The target is a cyanobacterial coenzyme Q-binding protein COQ10 START domain-containing protein.

Target sequence: MSRLSRQVQPAEAYLGKLTPADWATLAKRDVLVKGGKGQYGIMAATPVSHAMAWDVLTDYDNFYQFLPTVVKSRVVEIDGDRTVVEQIDRRRILLTTMESTVLTENLELDGQQISFRLLKGNLEYMYGHWRIDTATLAPGTEPVRLLSQQVRAEADVGPFKSMFYNLFEAGLVDTIKALRGEMERRATSLNL

Starting minibinder: MDDISDEDVELIIEGLEIAITILLDYFKNHGKGISKERRDAIMKALFDALGDYILERSRRRYQ

Backbone model:
Amino acid sequence: MSRLSRQVQPAEAYLGKLTPADWATLAKRDVLVKGGKGQYGIMAATPVSHAMAWDVLTDYDNFYQFLPTVVKSRVVEIDGDRTVVEQIDRRRILLTTMESTVLTENLELDGQQISFRLLKGNLEYMYGHWRIDTATLAPGTEPVRLLSQQVRAEADVGPFKSMFYNLFEAGLVDTIKALRGEMERRATSLNL
Amino acid sequence: MDDISDEDVELIIEGLEIAITILLDYFKNHGKGISKERRDAIMKALFDALGDYILERSRRRYQ
Repeated sequence: MSRLSRQVQPAEAYLGKLTPADWATLAKRDVLVKGGKGQYGIMAATPVSHAMAWDVLTDYDNFYQFLPTVVKSRVVEIDGDRTVVEQIDRRRILLTTMESTVLTENLELDGQQISFRLLKGNLEYMYGHWRIDTATLAPGTEPVRLLSQQVRAEADVGPFKSMFYNLFEAGLVDTIKALRGEMERRATSLNL
Repeated sequence: MDDISDEDVELIIEGLEIAITILLDYFKNHGKGISKERRDAIMKALFDALGDYILERSRRRYQ
């Protein structure tokens, strides 16, 4: 957890492991989820340009406008490709509104990958990366962008780990869908 | 889960949240006569169910 890797992972490390059923899932616009128990890979396809996907994925100051549960977000430090983002999450759980302040470090690599880790928050740790890749979902179709995340996370919640893992996974699914939704909304609105 | 609607999933989540909230309050204020083991088993079952349905809701939503 002491520092983020600057290595950009090769496309084969992600795409080469996908089964025909996985590709079918992506072609239906479903979110692909692999792993569990604090180690997840998620992926979704979107027809937007690479530039649009990257612009949304790095639009840290505006996450509160389109990401679920985020009520405040802002960049608090920039150093080259490294960006520190403060975020306030608000969730209604068990009929109670709960807020948490989260601070993340994000390292932007080659306009293709964002390595991230939790600096402060209500988790024991969280780290991973986002990627944007290009792929063809079926022969003869136009290439699309594949938005993917790999993430590891843990919380000190004693006997409630199963619930934590399910809630965390639900949050991952909700987040990637919201990112895709904003990318496609902007692409349609810009008509460029 | 195949036979329940998206609206049913939301209803189940709401019901589970209400039930858990009531039981947590009850056990905090009136824990007499119920063993710790039984209380823990009840709460674990409810929390596990809540997590399962919250995840199902996320999987069903279109972008």

The structures and the changes in binding described here are all predictions, and none has been measured.

## Candidate 1: I54S

Ile54, in the binder's second helix, rests against the target's Leu167. What happens when I54S puts a small polar side chain there?

Result: Predicted affinity is lower than for the parent, meaning the best design so far, and the mutation is dropped. The candidate has no reliable pose, but serine probably gives Leu167 too little hydrophobic cover.

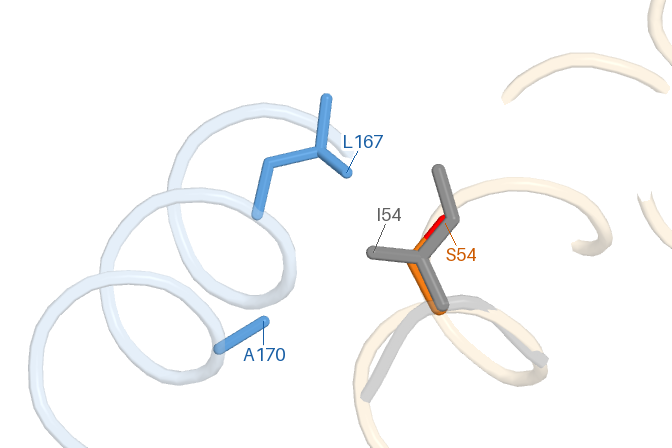
I54S with the old side chain in gray, the new one in orange, and the target's Leu167 and Ala170 in blue. The close-ups each come from a single predicted structure, whose polar contacts are dashed; the text goes by what most predictions agree on, which may be fewer bonds.

## Candidate 2: F47Y and L50P

The binder's Phe47 sits against the target's Leu94, Phe160 and Met163, and its Leu50 also meets Met163. How do F47Y and L50P fare together?

Result: A large predicted loss, and neither is kept. The binder cannot be placed with confidence. Proline may disrupt the second helix, or tyrosine's hydroxyl may suit the greasy patch poorly; the pair does not separate these effects.

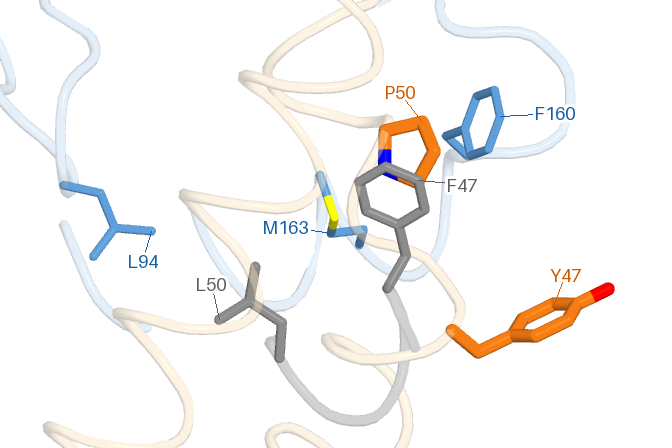
F47Y and L50P beside the target's Leu94, Phe160 and Met163.

## Candidate 3: L55D

Leu55, also in the binder's second helix, lies against Glu169 and Ala170 on a target helix. What does a negative charge, L55D, do here?

Result: The candidate ranks far lower, so the parent stays. No dependable pose emerges. Aspartate likely gives up nonpolar packing while bringing a like charge close to Glu169.

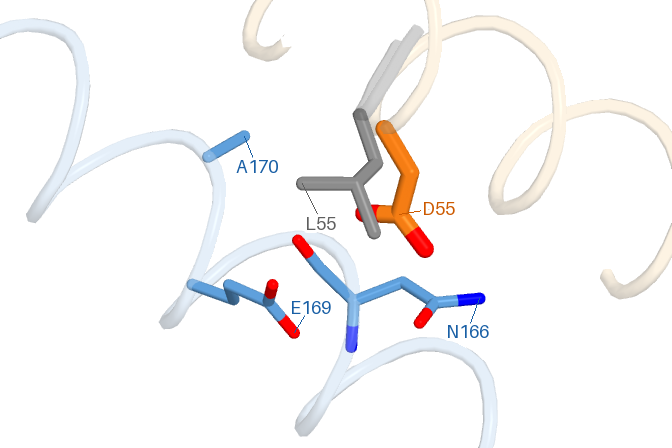
L55D laid onto the parent's pose, with the target's Asn166, Glu169 and Ala170.

## Candidate 4: Q63K

Gln63, at the end of the binder's tail, only grazes the target's Arg29, Lys177 and Arg180. Does Q63K make a difference?

Result: The prediction is about level, and the parent stays. Lys63 finds no lasting partner, plausibly because a flexible tail can turn away from like charges. The binder's Leu50 also loses contact with the target's Met163.

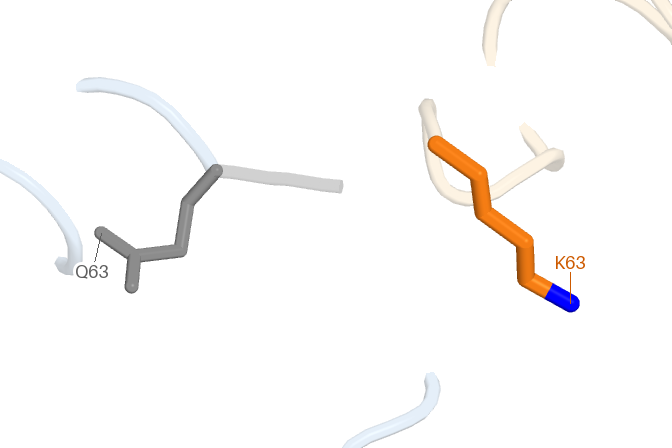
Q63K, with the parent laid onto the candidate's pose.

## Candidate 5: F47W and S58T

The binder's Ser58 nestles against the target's Ala170 and Val173. It hydrogen-bonds to Asp174, to the backbone of Ala170 and, through its own backbone, to Lys177. What if S58T adds a methyl group there while F47W enlarges the ring facing the target's Leu94, Phe160 and Met163?

Result: The pair comes out far behind in the prediction and is discarded. The pose is uncertain. Either larger side chain could crowd its site, and neither can be singled out.

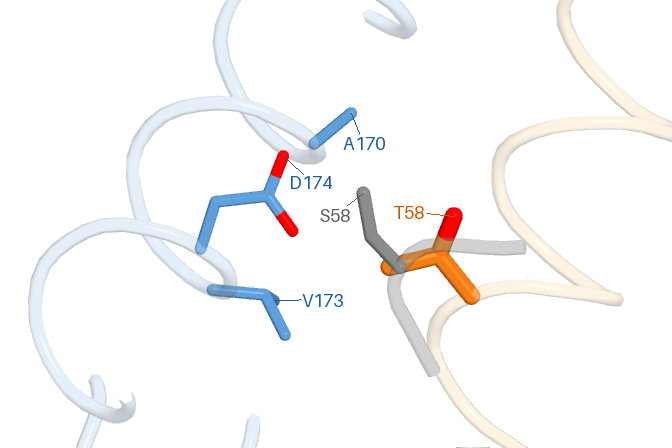
S58T laid onto the parent's pose, with the target's Ala170, Val173 and Asp174.

## Candidate 6: I18V and L55F

Ile18, in the binder's first helix, just brushes the target's Leu95. I18V shortens it, while L55F replaces the leucine against the target's Glu169 and Ala170 with an aromatic ring. Where does this pair rank?

Result: Far lower than the parent, which is retained. There is no trustworthy pose to inspect. L55F is the likelier cause, given how little contact Ile18 makes, but that is an inference.

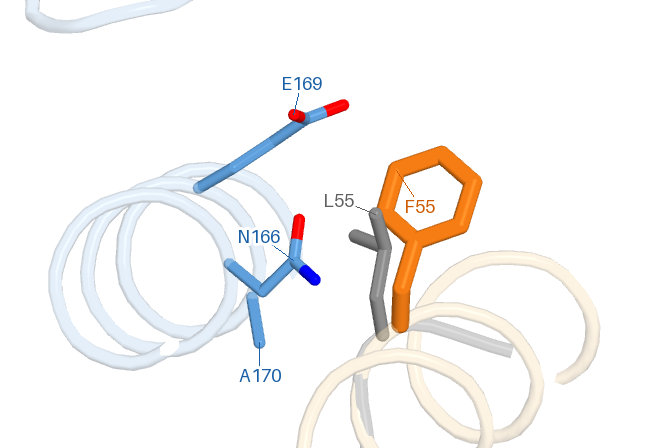
L55F laid onto the parent's pose, near the target's Asn166, Glu169 and Ala170.

## Candidate 7: L55Y

L55Y, on its own, offers the target's Glu169 and Ala170 a ring with a hydroxyl in place of leucine. How does a potential hydrogen-bond donor do here?

Result: Predicted affinity is much lower, and Leu55 stays. The candidate lacks a convincing pose; perhaps the long, rigid ring cannot fit between the helices.

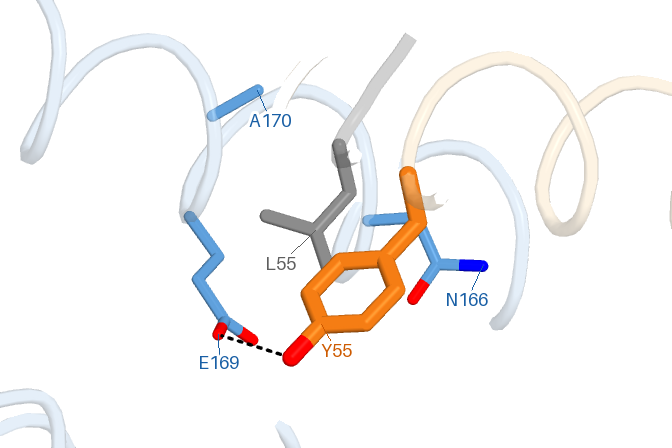
L55Y with the target's Asn166, Glu169 and Ala170.

## Candidate 8: F47H

F47H puts a smaller, more polar ring where the binder's Phe47 meets the target's Leu94, Phe160 and Met163. How does that patch respond?

Result: The candidate ranks about the same, and the parent is kept. His47 still lies against Phe160 and Met163 but loses Leu94, and the binder's Leu50 comes away from Met163. A flat ring covering part of the patch seems sufficient.

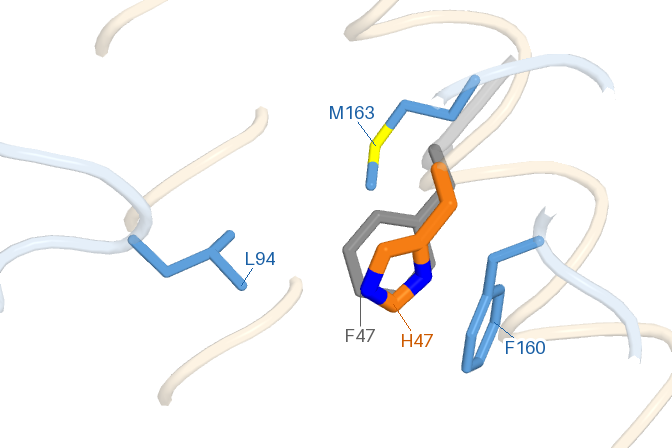
F47H among the target's Leu94, Phe160 and Met163.

## Candidate 9: T21M and S58K

The binder's Thr21, in the first helix, skims the target's Leu94 and Leu95, while its Ser58 engages Ala170, Val173, Asp174 and Lys177. What comes of lengthening both with T21M and S58K?

Result: The predicted loss is large, and both are dropped. No pose is well supported. Lysine could in principle pair with Asp174, but is probably too long for serine's space. Met21 may also contribute.

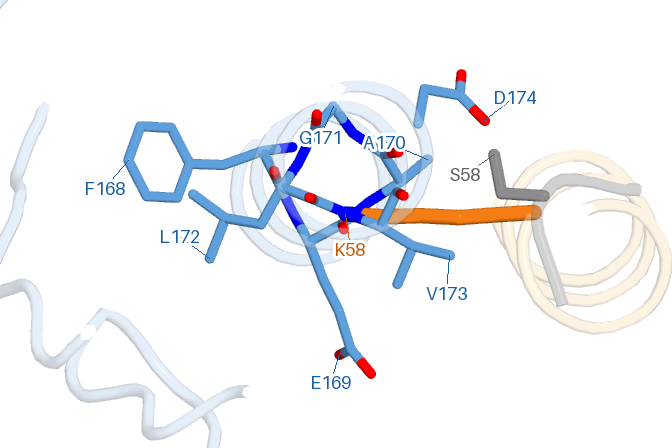
S58K laid onto the parent's pose, with the target's residues from Phe168 to Asp174.

## Candidate 10: Q63E

The binder's Gln63 makes only glancing contact with the target's Arg29, Lys177 and Arg180. What does Q63E do beside these positive charges?

Result: Predicted affinity is essentially unchanged, so the parent stays. Glu63 forms salt bridges with Arg29 and Arg180 and leans on Lys177 and Arg180, but also approaches the target's Glu184. That repulsion, or the cost of ordering a loose tail, may cancel the attraction.

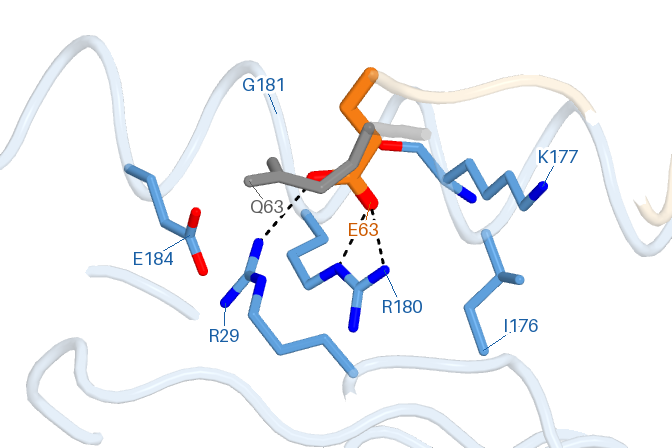
Q63E with target residues including Arg29, Lys177, Arg180 and Glu184.

## Candidate 11: L55H

L55H swaps the binder's leucine against the target's Glu169 and Ala170 for a compact polar ring. How does histidine compare?

Result: It comes out far behind in the prediction, without a reliable pose, and is set aside. Taken with aspartate and tyrosine, this suggests that the site prefers leucine's nonpolar, aliphatic shape.

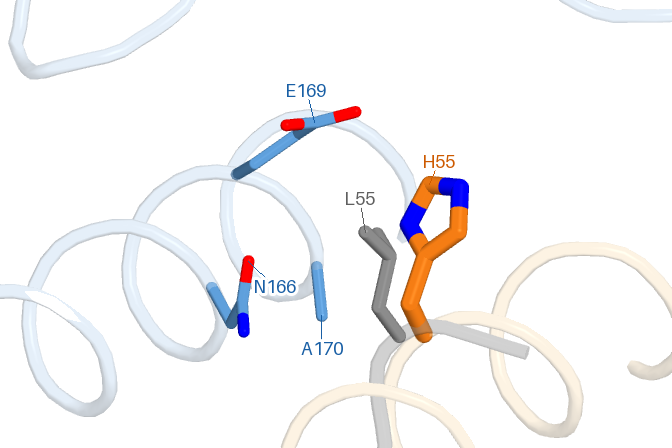
L55H next to the target's Asn166, Glu169 and Ala170.

## Candidate 12: G51M

Gly51, in the binder's second helix, has no side chain and scarcely reaches the target's Asn166. What happens when G51M adds a long hydrophobic one?

Result: The candidate ranks far lower and is not kept. Its placement on the target is uncertain. Methionine may need more room than the gap between the helices offers.

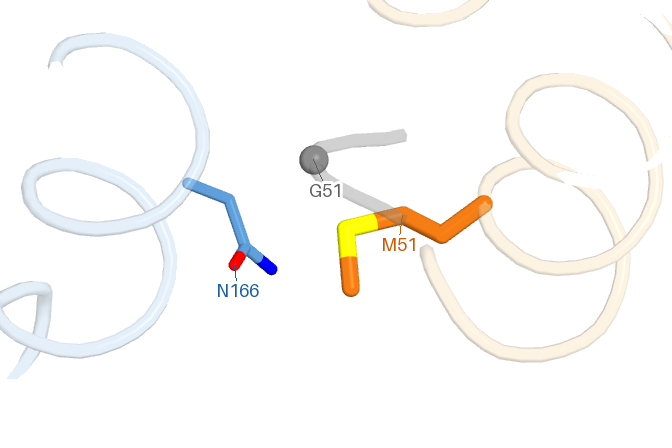
G51M laid onto the parent's pose, with the target's Asn166.

## Candidate 13: G51S

And what if the same glycine, in faint contact with the target's Asn166, gains a short polar side chain through G51S?

Result: A large predicted gain makes this the new parent. Ser51 fits against the target's Met163, Asn166 and Leu167 and hydrogen-bonds to Asn166. It appears to fill a gap too small for methionine. The gain comes even though the binder's Glu17 loses its hydrogen bond to the target's Leu94 backbone and its contact with Leu95, and the binder's Leu50 leaves Met163.

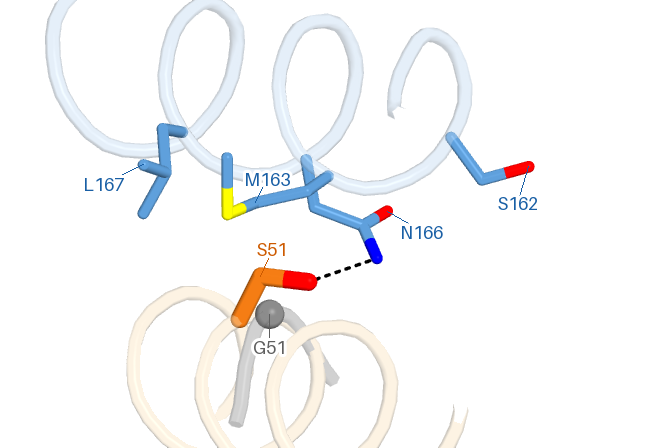
G51S with the target's Ser162, Met163, Asn166 and Leu167.

## Candidate 14: L24A

In the parent, now carrying Ser51, Leu24 of the first helix lightly brushes the target's Leu94. What is the effect of trimming it with L24A?

Result: The two designs are roughly tied in the prediction, and Leu24 stays. Ala24 makes no sustained contact with the target, suggesting that leucine's light touch contributes little.

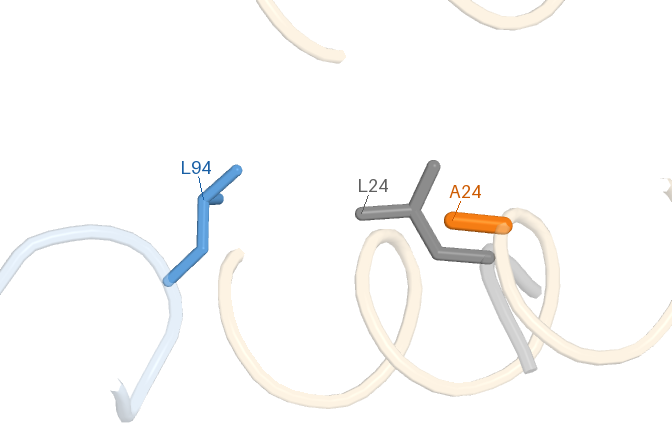
L24A near the target's Leu94.

## Candidate 15: D52A and Q63N

The binder's Asp52, in the second helix, hydrogen-bonds to the target's Asn166, while its Gln63 has no settled contact in this parent. How do D52A and Q63N fare together?

Result: Predicted affinity is higher, and both join Ser51 in the parent. Ala52 hardly reaches Asn166, while Asn63 makes a backbone hydrogen bond to the target's Arg29 and a hydrogen bond to Lys177. These bonds may help, as may alanine's preference for helices, but the credit cannot be divided.

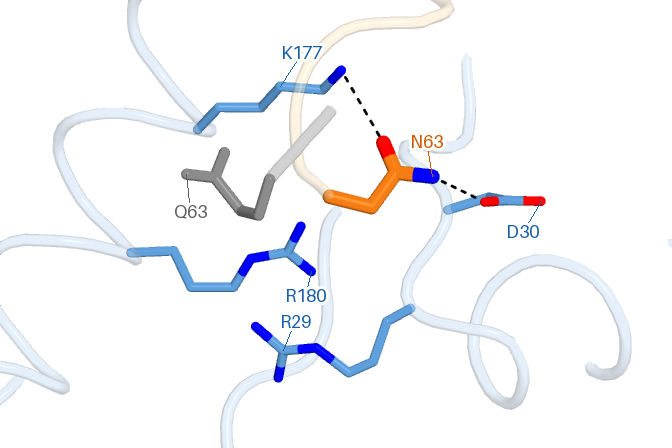
Q63N, with the parent laid onto the new pose, beside the target's Arg29, Asp30, Lys177 and Arg180.

## Candidate 16: L24I and S51G

L24I reshapes the binder side chain that grazes the target's Leu94. S51G removes the serine that meets the target's Met163 and Leu167 and hydrogen-bonds to Asn166. Where does this combination land?

Result: It ranks lower, so the parent stands. Ile24 still only grazes Leu94, and Gly51 keeps just faint contact with serine's partners. Hydrogen bonds return from the binder's Glu17 to the Leu94 backbone and from its Arg59 backbone to the target's Lys177. Losing Ser51 likely outweighs them, given what G51S does alone.

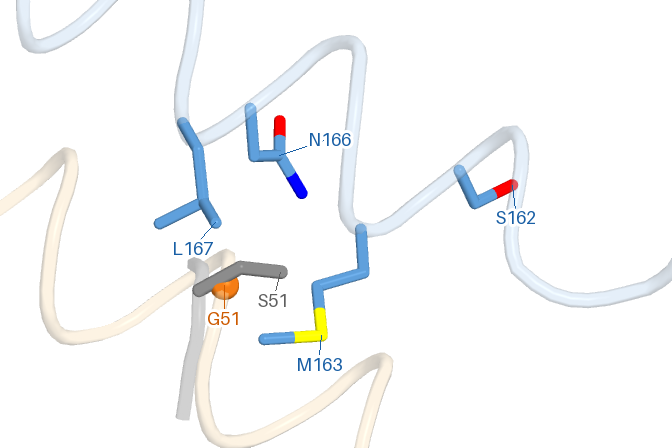
S51G with the target's Ser162, Met163, Asn166 and Leu167.

## Candidate 17: R60E

Arg60, at the end of the binder's second helix, has only marginal contact with the target's Lys177. What follows when R60E reverses its charge?

Result: A large predicted loss follows, and Arg60 stays. Glu60 has the same marginal contact with Lys177, so the contacts do not explain the outcome.

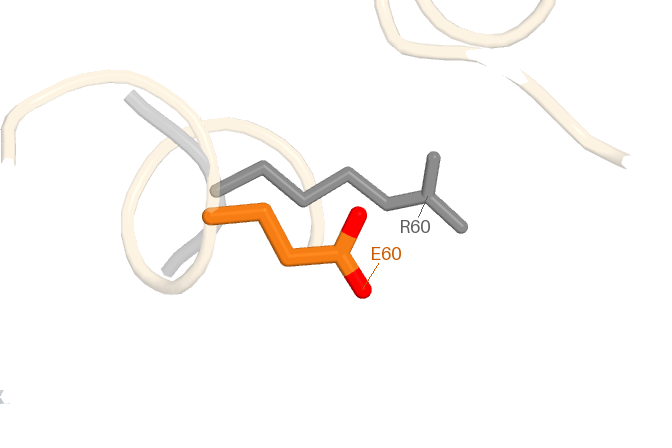
A close-up of R60E.

## Candidate 18: Y62P

Tyr62, in the binder's tail, holds no lasting contact with the target. What does proline, Y62P, do in this loop?

Result: The candidate comes out ahead in the prediction and becomes the parent. Pro62 only skims the target's Lys177, but its neighbours' contacts change. The binder's Arg59 regains its backbone hydrogen bond to Lys177 and its Arg61 forms a salt bridge with the target's Asp174, while Asn63 loses its bond to Lys177. Proline may stiffen the tail in a shape that supports the new contacts.

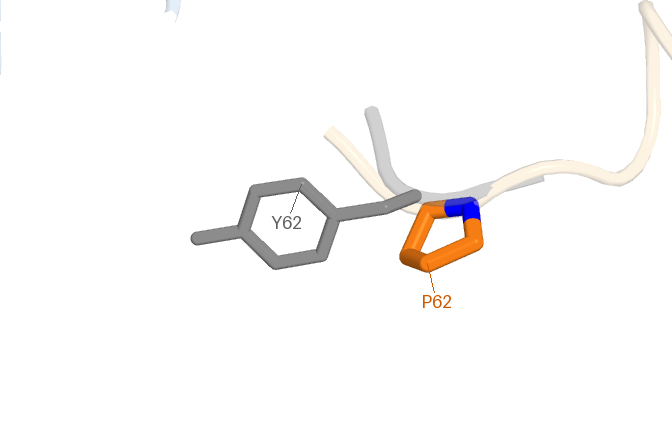
A close-up of Y62P.

## What the predictions favor

The best design overall carries G51S, D52A, Y62P and Q63N. It ranks far higher than the starting design, and its interface is predicted with confidence.

Final sequence: MDDISDEDVELIIEGLEIAITILLDYFKNHGKGISKERRDAIMKALFDALSAYILERSRRRPN

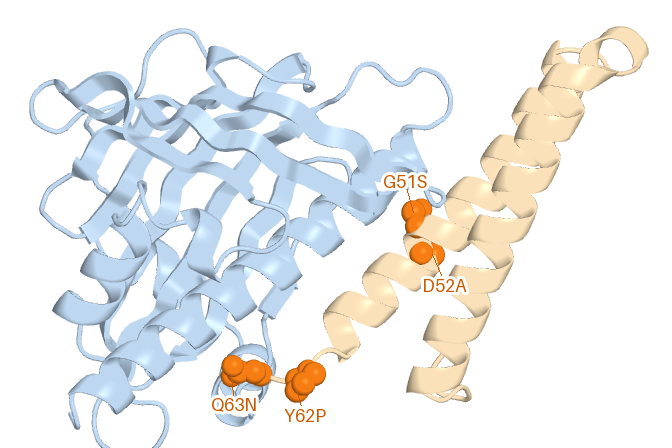
The whole final complex, with the target in pale blue, the binder in pale orange and the side chains that differ from the start as orange spheres.

The predictions favor a binder whose second helix fits closely along the target helix from Met163 to Lys177. The clearest preference is for a small polar side chain at binder position 51, where serine hydrogen-bonds to the target's Asn166 and ranks well above glycine or methionine. Aliphatic side chains suit positions 54 and 55, with isoleucine on the target's Leu167 and leucine on Glu169 and Ala170. Serine suits position 58, bonding to the target's Asp174 and Lys177, although its larger replacements appear only alongside other mutations.

At one end of the interface, binder position 47 presents a ring to the target's Phe160 and Met163, with phenylalanine and histidine about equal. Nearby, the binder's Ile20 covers Leu94, and its Met43 and Lys44 lie against Phe160. At the other end, the predictions favor a tail with proline at position 62 and arginine kept at 60. There the binder's Arg59 and Arg61 pair with the target's Glu169 and Asp174, respectively, and offer their backbones to Lys177.

The predictions argue against serine at binder position 54, aspartate or rings at 55, a long side chain at 51 and glutamate at 60. Less certainly, they also disfavor extra bulk at 58 and proline within the second helix.